Predicted effects of binder changes on a nanobody against an ictacalcin-like protein

The target is an ictacalcin-like protein from Percomorphaceae. Target sequence: MSDIQKAMALLITSYTKYASKEGDKDTLNKEELKELLQNEFGEMLCKANDKAGIDRIFNDLDKDKNNTVDFGEFVNLVCCLTQMCHEYFIGKR
The binder is a nanobody, numbered like the target by simple position along the chain shown. Starting sequence: QVQLVESGGGSVQAGGSLRLSCAASGVTDYIFGMGWFRQAPGKQREFVAAIDVLLGTTYYADSVKGRFTITRDNAKNTMYLQMDSLKPEDTAVYYCNAALLTSGLRLYDYWGQGTQVTVSS

Predicted complex (target, then binder):
Amino acid sequence: MSDIQKAMALLITSYTKYASKEGDKDTLNKEELKELLQNEFGEMLCKANDKAGIDRIFNDLDKDKNNTVDFGEFVNLVCCLTQMCHEYFIGKR
Amino acid sequence: QVQLVESGGGSVQAGGSLRLSCAASGVTDYIFGMGWFRQAPGKQREFVAAIDVLLGTTYYADSVKGRFTITRDNAKNTMYLQMDSLKPEDTAVYYCNAALLTSGLRLYDYWGQGTQVTVSS
């Protein structure tokens, strides 16, 4: 299995781990998103006790305003962050 | 609002060491990365070193690699540049840079006012 295929599998399994805890098993509520961000990204996107930061990220991801974050919205976040890391590295050198 | 304040500049003999600090204040967005640039008289500003917060990866210009070390204190929003084995060609104004991740998931750069480093032969 290629590194890209491994990354795809990890994204799917990581998302599912948090989305399956409560309510709708295919989406993240705000608390599930907070747990995912803290465990998977540390403080990169928000501090552990920064409720305003969590709210901002959740609202930005919840495009259709149904109070949940689906897998597509999660993948968009990961893609955005990956692009930003890549551009930061190239843009500074 | 956001302010970057450099400190630790000064004069030193060739072969000596200096440690620069950059303290970030007024920060409400996440600091995505920090770095150092320098500008000698009559030259363009050039990259020195940077640290990427996501992966913790450090980057160095070839001219300083092995002599300079960038580190970051996450708790204090402070970045350091340890400069060892200094050479006269390291003489420049050193500028702190920080890239902040805005609510629109975009990076915006902030710059300090600079600190003078002078290396005498």
Every structure, contact and effect on binding described here is computed by structure prediction, and none has been measured.

The first design carries Leu54→Tyr/Leu105→His, with the starting sequence as the template. Leu54 sits in the second CDR loop of the binder and Leu105 in the third. The template's placement on the target is too uncertain to say what either leucine touches. The pair is predicted to be damaging. The new placement is equally uncertain, so no contact explains the result. Both changes give up purely apolar side chains for more polar ones, which may suit this surface less well, but the two effects cannot be separated.

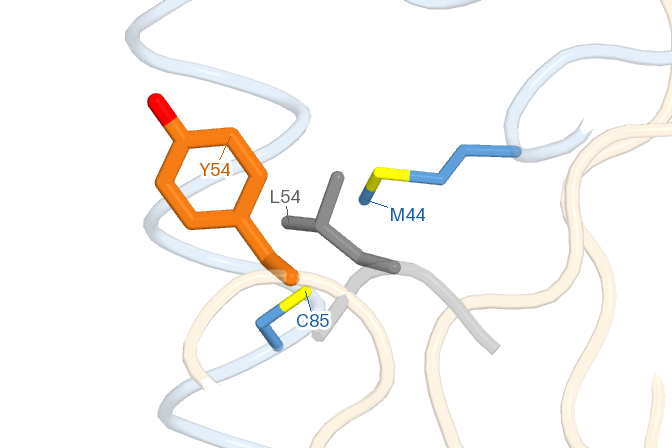
Close-up of Leu54→Tyr near target residues Met44 and Cys85, with the old side chain in gray, the new one in orange and the target's residues in blue. Dashes in these pictures mark polar contacts in a single prediction; the text follows the consensus of the predictions, so the two can differ.

The next design, on the same template, combines Asn97→Phe/Arg106→Gly, both in the third CDR loop. Again, the old residues have no dependable contacts to report. Binding is predicted to diminish. One change puts a large aromatic ring in place of a small polar side chain, while the other removes a long, positively charged one. Without a trustworthy pose, the loss cannot be assigned to either.

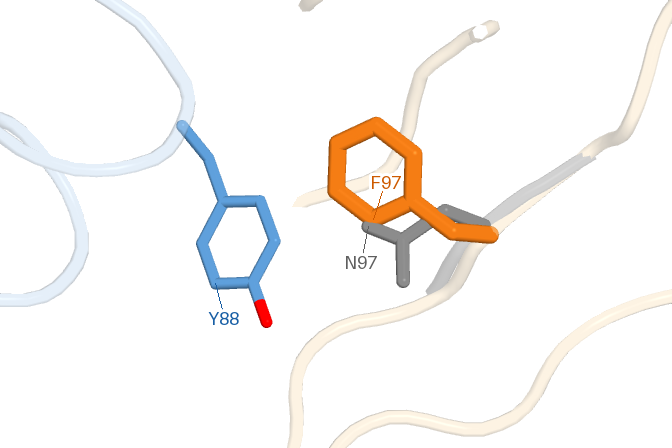
Close-up of Asn97→Phe near target Tyr88, with the old binder laid onto the new pose.

Leu54→Tyr returns in the following design, this time joined to Asn97→Arg. The template is still the starting sequence, so the earlier contacts of both positions remain unknown. This combination, too, is predicted to be damaging. Tyrosine at 54 has now appeared in two unfavorable pairs, yet never alone. Arginine at 97 adds length and positive charge, but the uncertain pose does not show what either side chain meets.

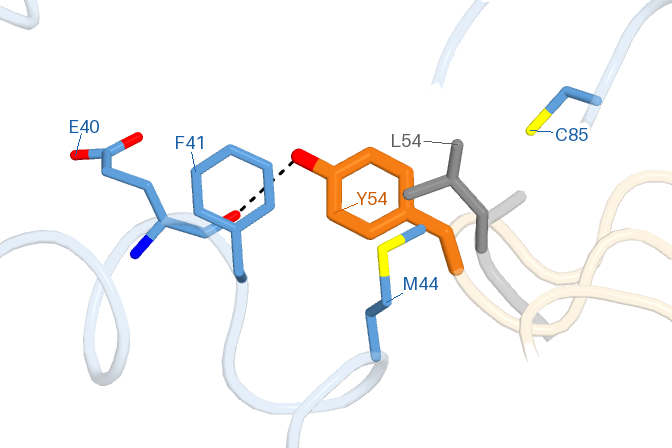
Close-up of Leu54→Tyr near target residues Glu40, Phe41, Met44 and Cys85.

A single change follows: Asp109→Trp, near the end of the third CDR loop. No reliable partner can be named for the aspartate in the template. The substitution is predicted to diminish binding. Tryptophan replaces a compact negative charge with a bulky, neutral ring system, so lost charge or added size could be responsible. The modelled contacts are too uncertain to choose between them.

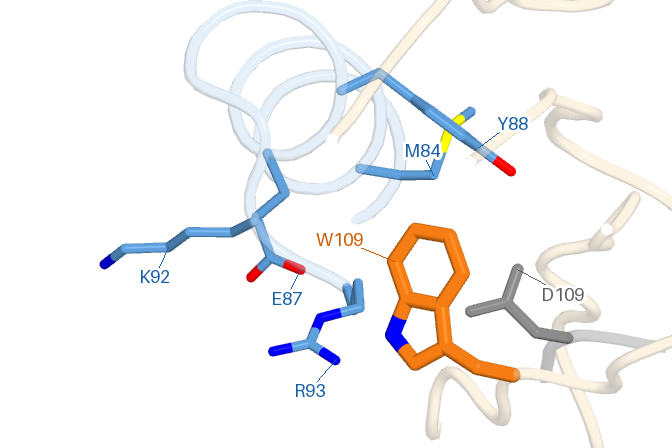
Close-up of Asp109→Trp near target residues Met84, Glu87, Tyr88, Lys92 and Arg93.

In the first CDR loop, Phe32→Asp is also made alone on the starting template, where the contacts of the phenylalanine are not resolved. The change is predicted to be damaging. Aspartate is smaller and negatively charged, and it cannot supply the apolar surface of an aromatic ring. That is a plausible reason for the loss, although the new pose is no clearer than the old.

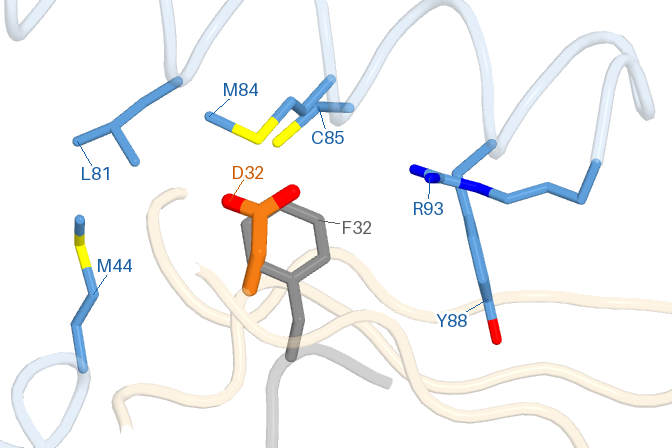
Close-up of Phe32→Asp near target residues Met44, Leu81, Met84, Cys85, Tyr88 and Arg93.

Ser103→Ala removes a hydroxyl group from the third CDR loop. As before, the template gives no firm contact for the serine. The change is predicted to be tolerated, with binding about level with the template, which is kept. The alanine only grazes target Gly53 and Arg56. So slight a contact suggests that a small side chain contributes little here, whether or not it carries a hydroxyl.

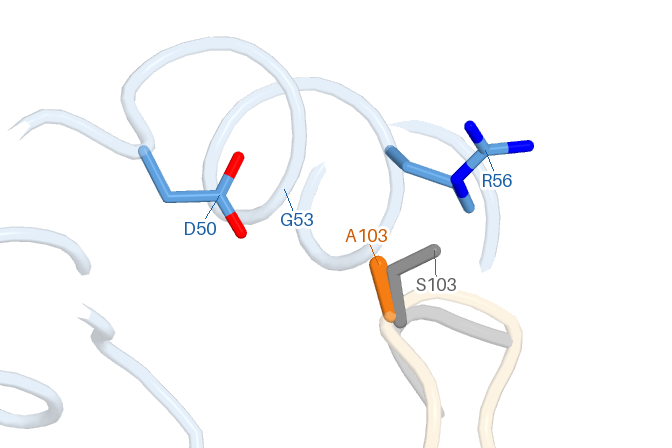
Close-up of Ser103→Ala near target residues Asp50, Gly53 and Arg56, with the old binder laid onto the new pose.

The next design pairs Leu54→Phe/Ser103→Gln, again starting from side chains with no dependable contacts. The pair is predicted to be advantageous, and this design becomes the template. Phe54 now rests against target Phe41 and Met44, while Gln103 hydrogen-bonds to target Arg56 and lies against it. An apolar ring suits the first site, and a longer polar side chain suits the second. Because the changes arrive together, their shares of the gain are unknown.

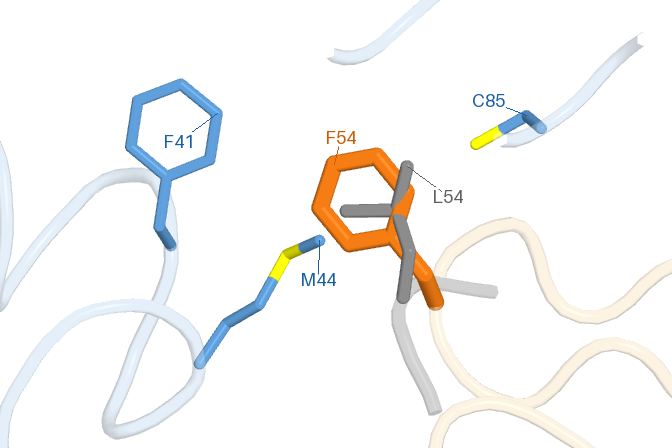
Close-up of Leu54→Phe near target residues Phe41, Met44 and Cys85.

On this new template, Phe54→Trp/Asn97→Trp alters the ring that lies against Phe41 and Met44, together with an asparagine that hydrogen-bonds to target Lys92. The double change is predicted to diminish binding. Neither tryptophan has a reliably placed contact. The larger ring may fit less well at 54, and an indole is a poor substitute for the amide at 97, but the design does not show which matters more.

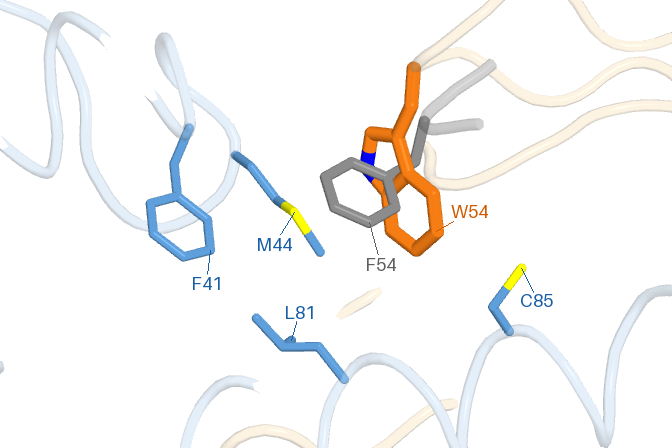
Close-up of Phe54→Trp near target residues Phe41, Met44, Leu81 and Cys85.

Gly33→Tyr/Asp109→Asn comes next. Gly33, in the first CDR loop, makes only slight contact with target Tyr88, whereas Asp109 forms a salt bridge with target Lys92. Together the changes are predicted to be strongly damaging, and the pose is no longer dependable. Asparagine is close to aspartate in size but has no charge, so it cannot keep the salt bridge. The bulk of a tyrosine in place of glycine may also contribute.

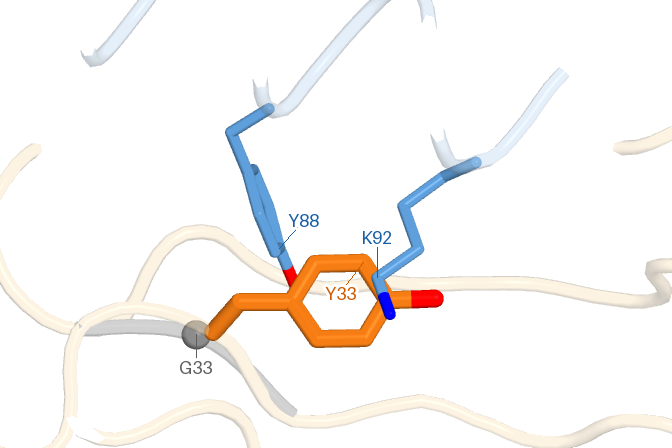
Close-up of Gly33→Tyr near target residues Tyr88 and Lys92, with the variant laid onto the earlier design's pose.

Another pair, Leu55→Arg/Asp109→Tyr, affects a leucine in the second CDR loop that lies against target Cys85, and the same aspartate paired with Lys92. This is predicted to be a large setback, again without a dependable pose. Arginine brings positive charge to a site where an apolar side chain had been resting, and tyrosine cannot form the salt bridge. Either loss could weigh on the result, and the pairing leaves their shares open.

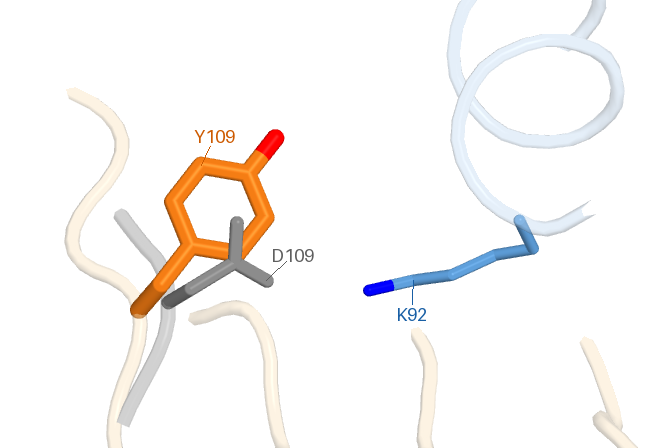
Close-up of Asp109→Tyr near target Lys92, with the variant laid onto the earlier design's pose.

Ala99→Ile enlarges a small side chain in the third CDR loop that sits against target Tyr88. Although both residues are apolar, the change is predicted to be severely damaging, and the placement becomes uncertain. As this is a single change, the loss belongs to position 99. The likeliest reason is size: the branched isoleucine may need more room than the alanine did.

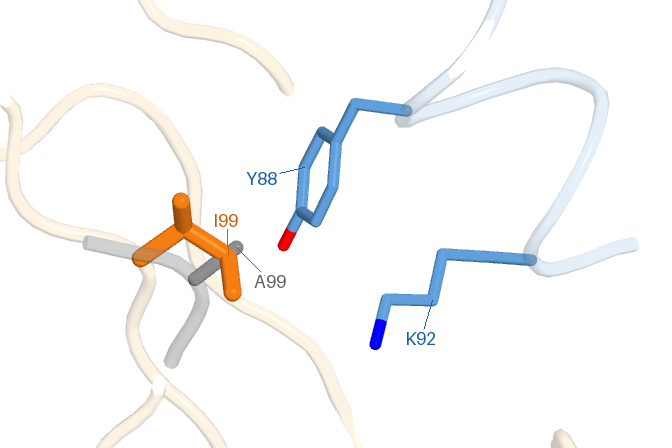
Close-up of Ala99→Ile near target residues Tyr88 and Lys92.

Asp52→Leu is another single change, in the second CDR loop, where the aspartate makes only marginal contact with target Cys85. It is predicted to boost binding, and the design is carried forward as the template. Leu52 lies against both Cys85 and Tyr88. An apolar side chain probably suits these neighbors better than a negative charge. The gain comes even though the hydrogen bond from Gln103 to target Arg56 is absent from this pose.

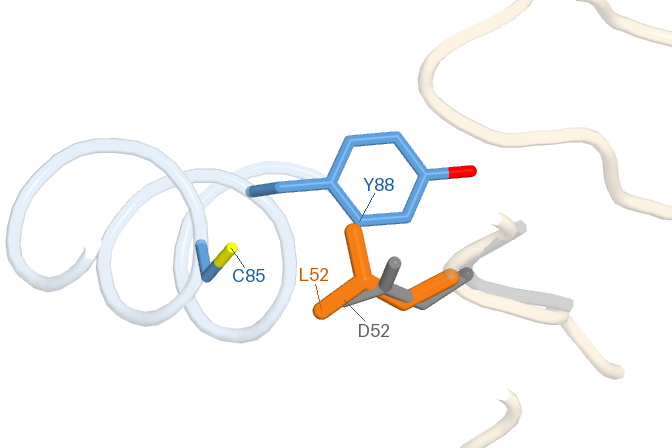
Close-up of Asp52→Leu near target residues Cys85 and Tyr88.

With Leu52 in place, the next design adds Gly33→Ile/Tyr59→Trp. The glycine still only brushes target Tyr88, while Tyr59, in the second CDR loop, rests against target Phe89. The pair is predicted to be damaging. Ile33 does gain contact with Tyr88, and Trp59 stays against Phe89, but the binder shifts. Phe32 moves from Tyr88 to Leu81, and backbone hydrogen bonds from Thr28 to Lys47 and from Met34 to Tyr88 disappear. Gly35 gains a backbone hydrogen bond to Tyr88, and Phe37 now touches that residue as well. Added bulk at 33 may drive the shift, though a contribution from 59 cannot be excluded.

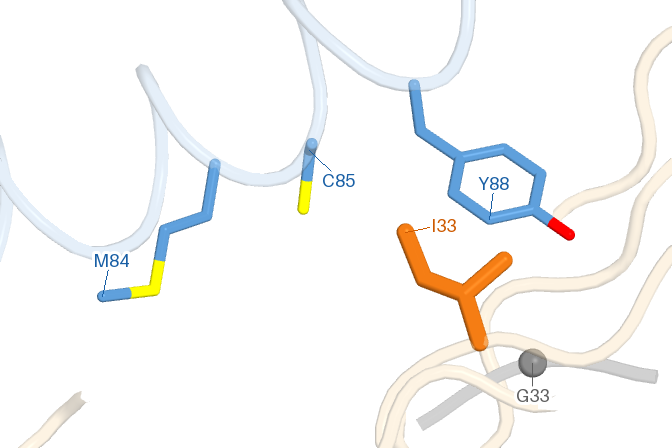
Close-up of Gly33→Ile near target residues Met84, Cys85 and Tyr88.

Tyr59→Lys/Tyr108→Glu changes the residue against Phe89 together with a third-loop tyrosine that has no steady partner on the target. The combination is predicted to be advantageous and becomes the template. Lys59 still lies against Phe89 and also hydrogen-bonds to the target backbone at Phe89 and Lys92, which offers a likely reason. Ala50 gains contact with Tyr88 and Lys92. In exchange, the Asn97 hydrogen bond and the Asp109 salt bridge to Lys92 are lost, as is the contact of Ala99 with Tyr88. Glu108 has no steady contact, so its share remains unclear.

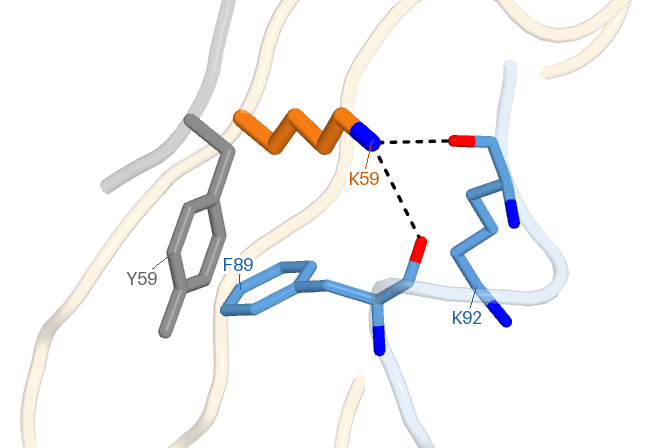
Close-up of Tyr59→Lys near target residues Phe89 and Lys92.

Tyr30→Leu acts alone in the first CDR loop, where the tyrosine rests against target Glu43 and Met44. The change is predicted to be strongly damaging. The binder shifts, and Leu30 settles instead against Leu45, Asp50, Gly53 and Ile57. New links form, including a salt bridge from Asp29 to target Arg56, but Ala50 loses Lys92, Leu52 loses Phe89 and Phe54 loses Met44. Leucine has neither the aromatic ring nor the hydroxyl of tyrosine, which may be why the original arrangement is not held.

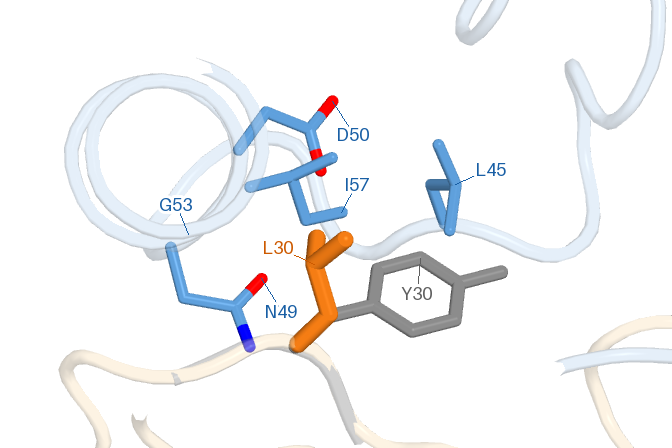
Close-up of Tyr30→Leu near target residues Leu45, Asn49, Asp50, Gly53 and Ile57, with the old binder laid onto the new pose.

Thr28→Trp/Gly33→Asn alters two first-loop residues that make only light contact, Thr28 with target Lys47 and Gly33 with Tyr88. Binding is predicted to fall sharply, and the binder adopts a different pose. Trp28 finds no steady partner. Asn33 does lie against Tyr88, but this evidently does not compensate. Bulk at either position could be the cause, and the contacts do not settle it.

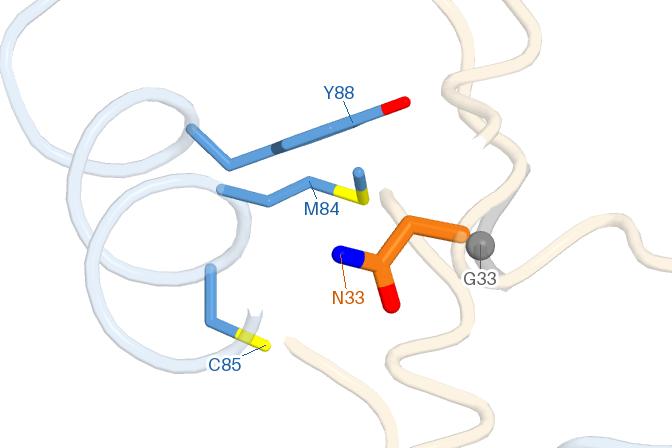
Close-up of Gly33→Asn near target residues Met84, Cys85 and Tyr88, with the old binder laid onto the new pose.

Leu101→Phe, in the third CDR loop, replaces a leucine that rests against target Met44. The change is predicted to diminish binding. Yet Phe101 reaches Met44, Leu45, Leu81 and Met84, and Phe32 gains contact with Met44. The contacts therefore do not explain the loss; a cost of fitting the larger ring is possible but not shown.

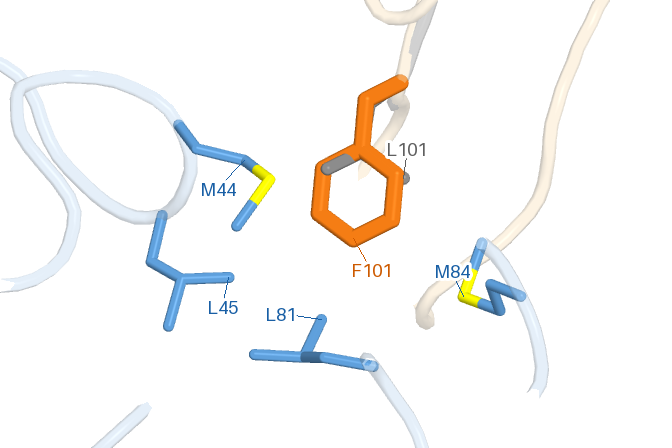
Close-up of Leu101→Phe near target residues Met44, Leu45, Leu81 and Met84.

The best design overall is thus the one that introduced Tyr59→Lys/Tyr108→Glu, which also carries Leu54→Phe, Ser103→Gln and Asp52→Leu. It is predicted to be a large improvement on the starting sequence, with moderate confidence in its interface. Final sequence: QVQLVESGGGSVQAGGSLRLSCAASGVTDYIFGMGWFRQAPGKQREFVAAILVFLGTTKYADSVKGRFTITRDNAKNTMYLQMDSLKPEDTAVYYCNAALLTQGLRLEDYWGQGTQVTVSS

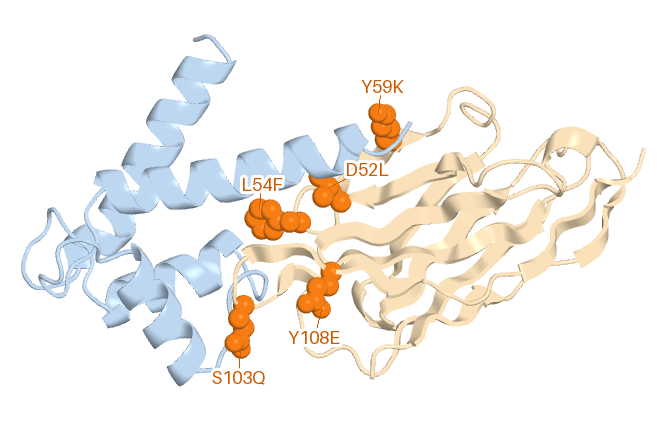
The whole final complex, with the target in pale blue, the binder in pale orange and the side chains that differ from the start as orange spheres.

What this target appears to want is an apolar binder surface with a few polar contacts at its edges. In the final model, Phe32, Ala50, Leu52, Leu55 and Leu107 cover target residues from Met84 to Phe89, extending to Lys92, while Tyr30, Phe54 and Leu101 meet the region around Phe41, Glu43 and Met44. Met34 adds a backbone hydrogen bond to Tyr88, and framework Phe47 lies against Lys92 and Arg93.

The clearest lessons come from single changes. The predictions favor leucine over aspartate at 52, tyrosine over leucine at 30, leucine over phenylalanine at 101, and alanine over isoleucine at 99. They also favor phenylalanine over aspartate at 32, though that comparison was made while the pose was still uncertain.

Other preferences are less certain because changes came together. Position 54 seems to want phenylalanine, since its tyrosine and tryptophan versions appear only in unfavorable pairs. Glycine looks best at 33, where tyrosine, isoleucine and asparagine all accompany losses, and an apolar residue looks preferable to arginine at 55. Lysine at 59 and glutamine at 103 offer polar contacts, to the target backbone at Phe89 and Lys92 and to Arg56 respectively, but each arrived with a partner.

Aspartate is the safer choice at 109, because tryptophan alone, and asparagine or tyrosine in pairs, are all predicted to be unfavorable. Its salt bridge with Lys92 is nevertheless missing from the final model, so that contact cannot be the whole reason. Overall, the predictions favor avoiding charge within the apolar patch and added bulk at 33 and 99, and they caution that more contact, as with phenylalanine at 101, does not guarantee a better design.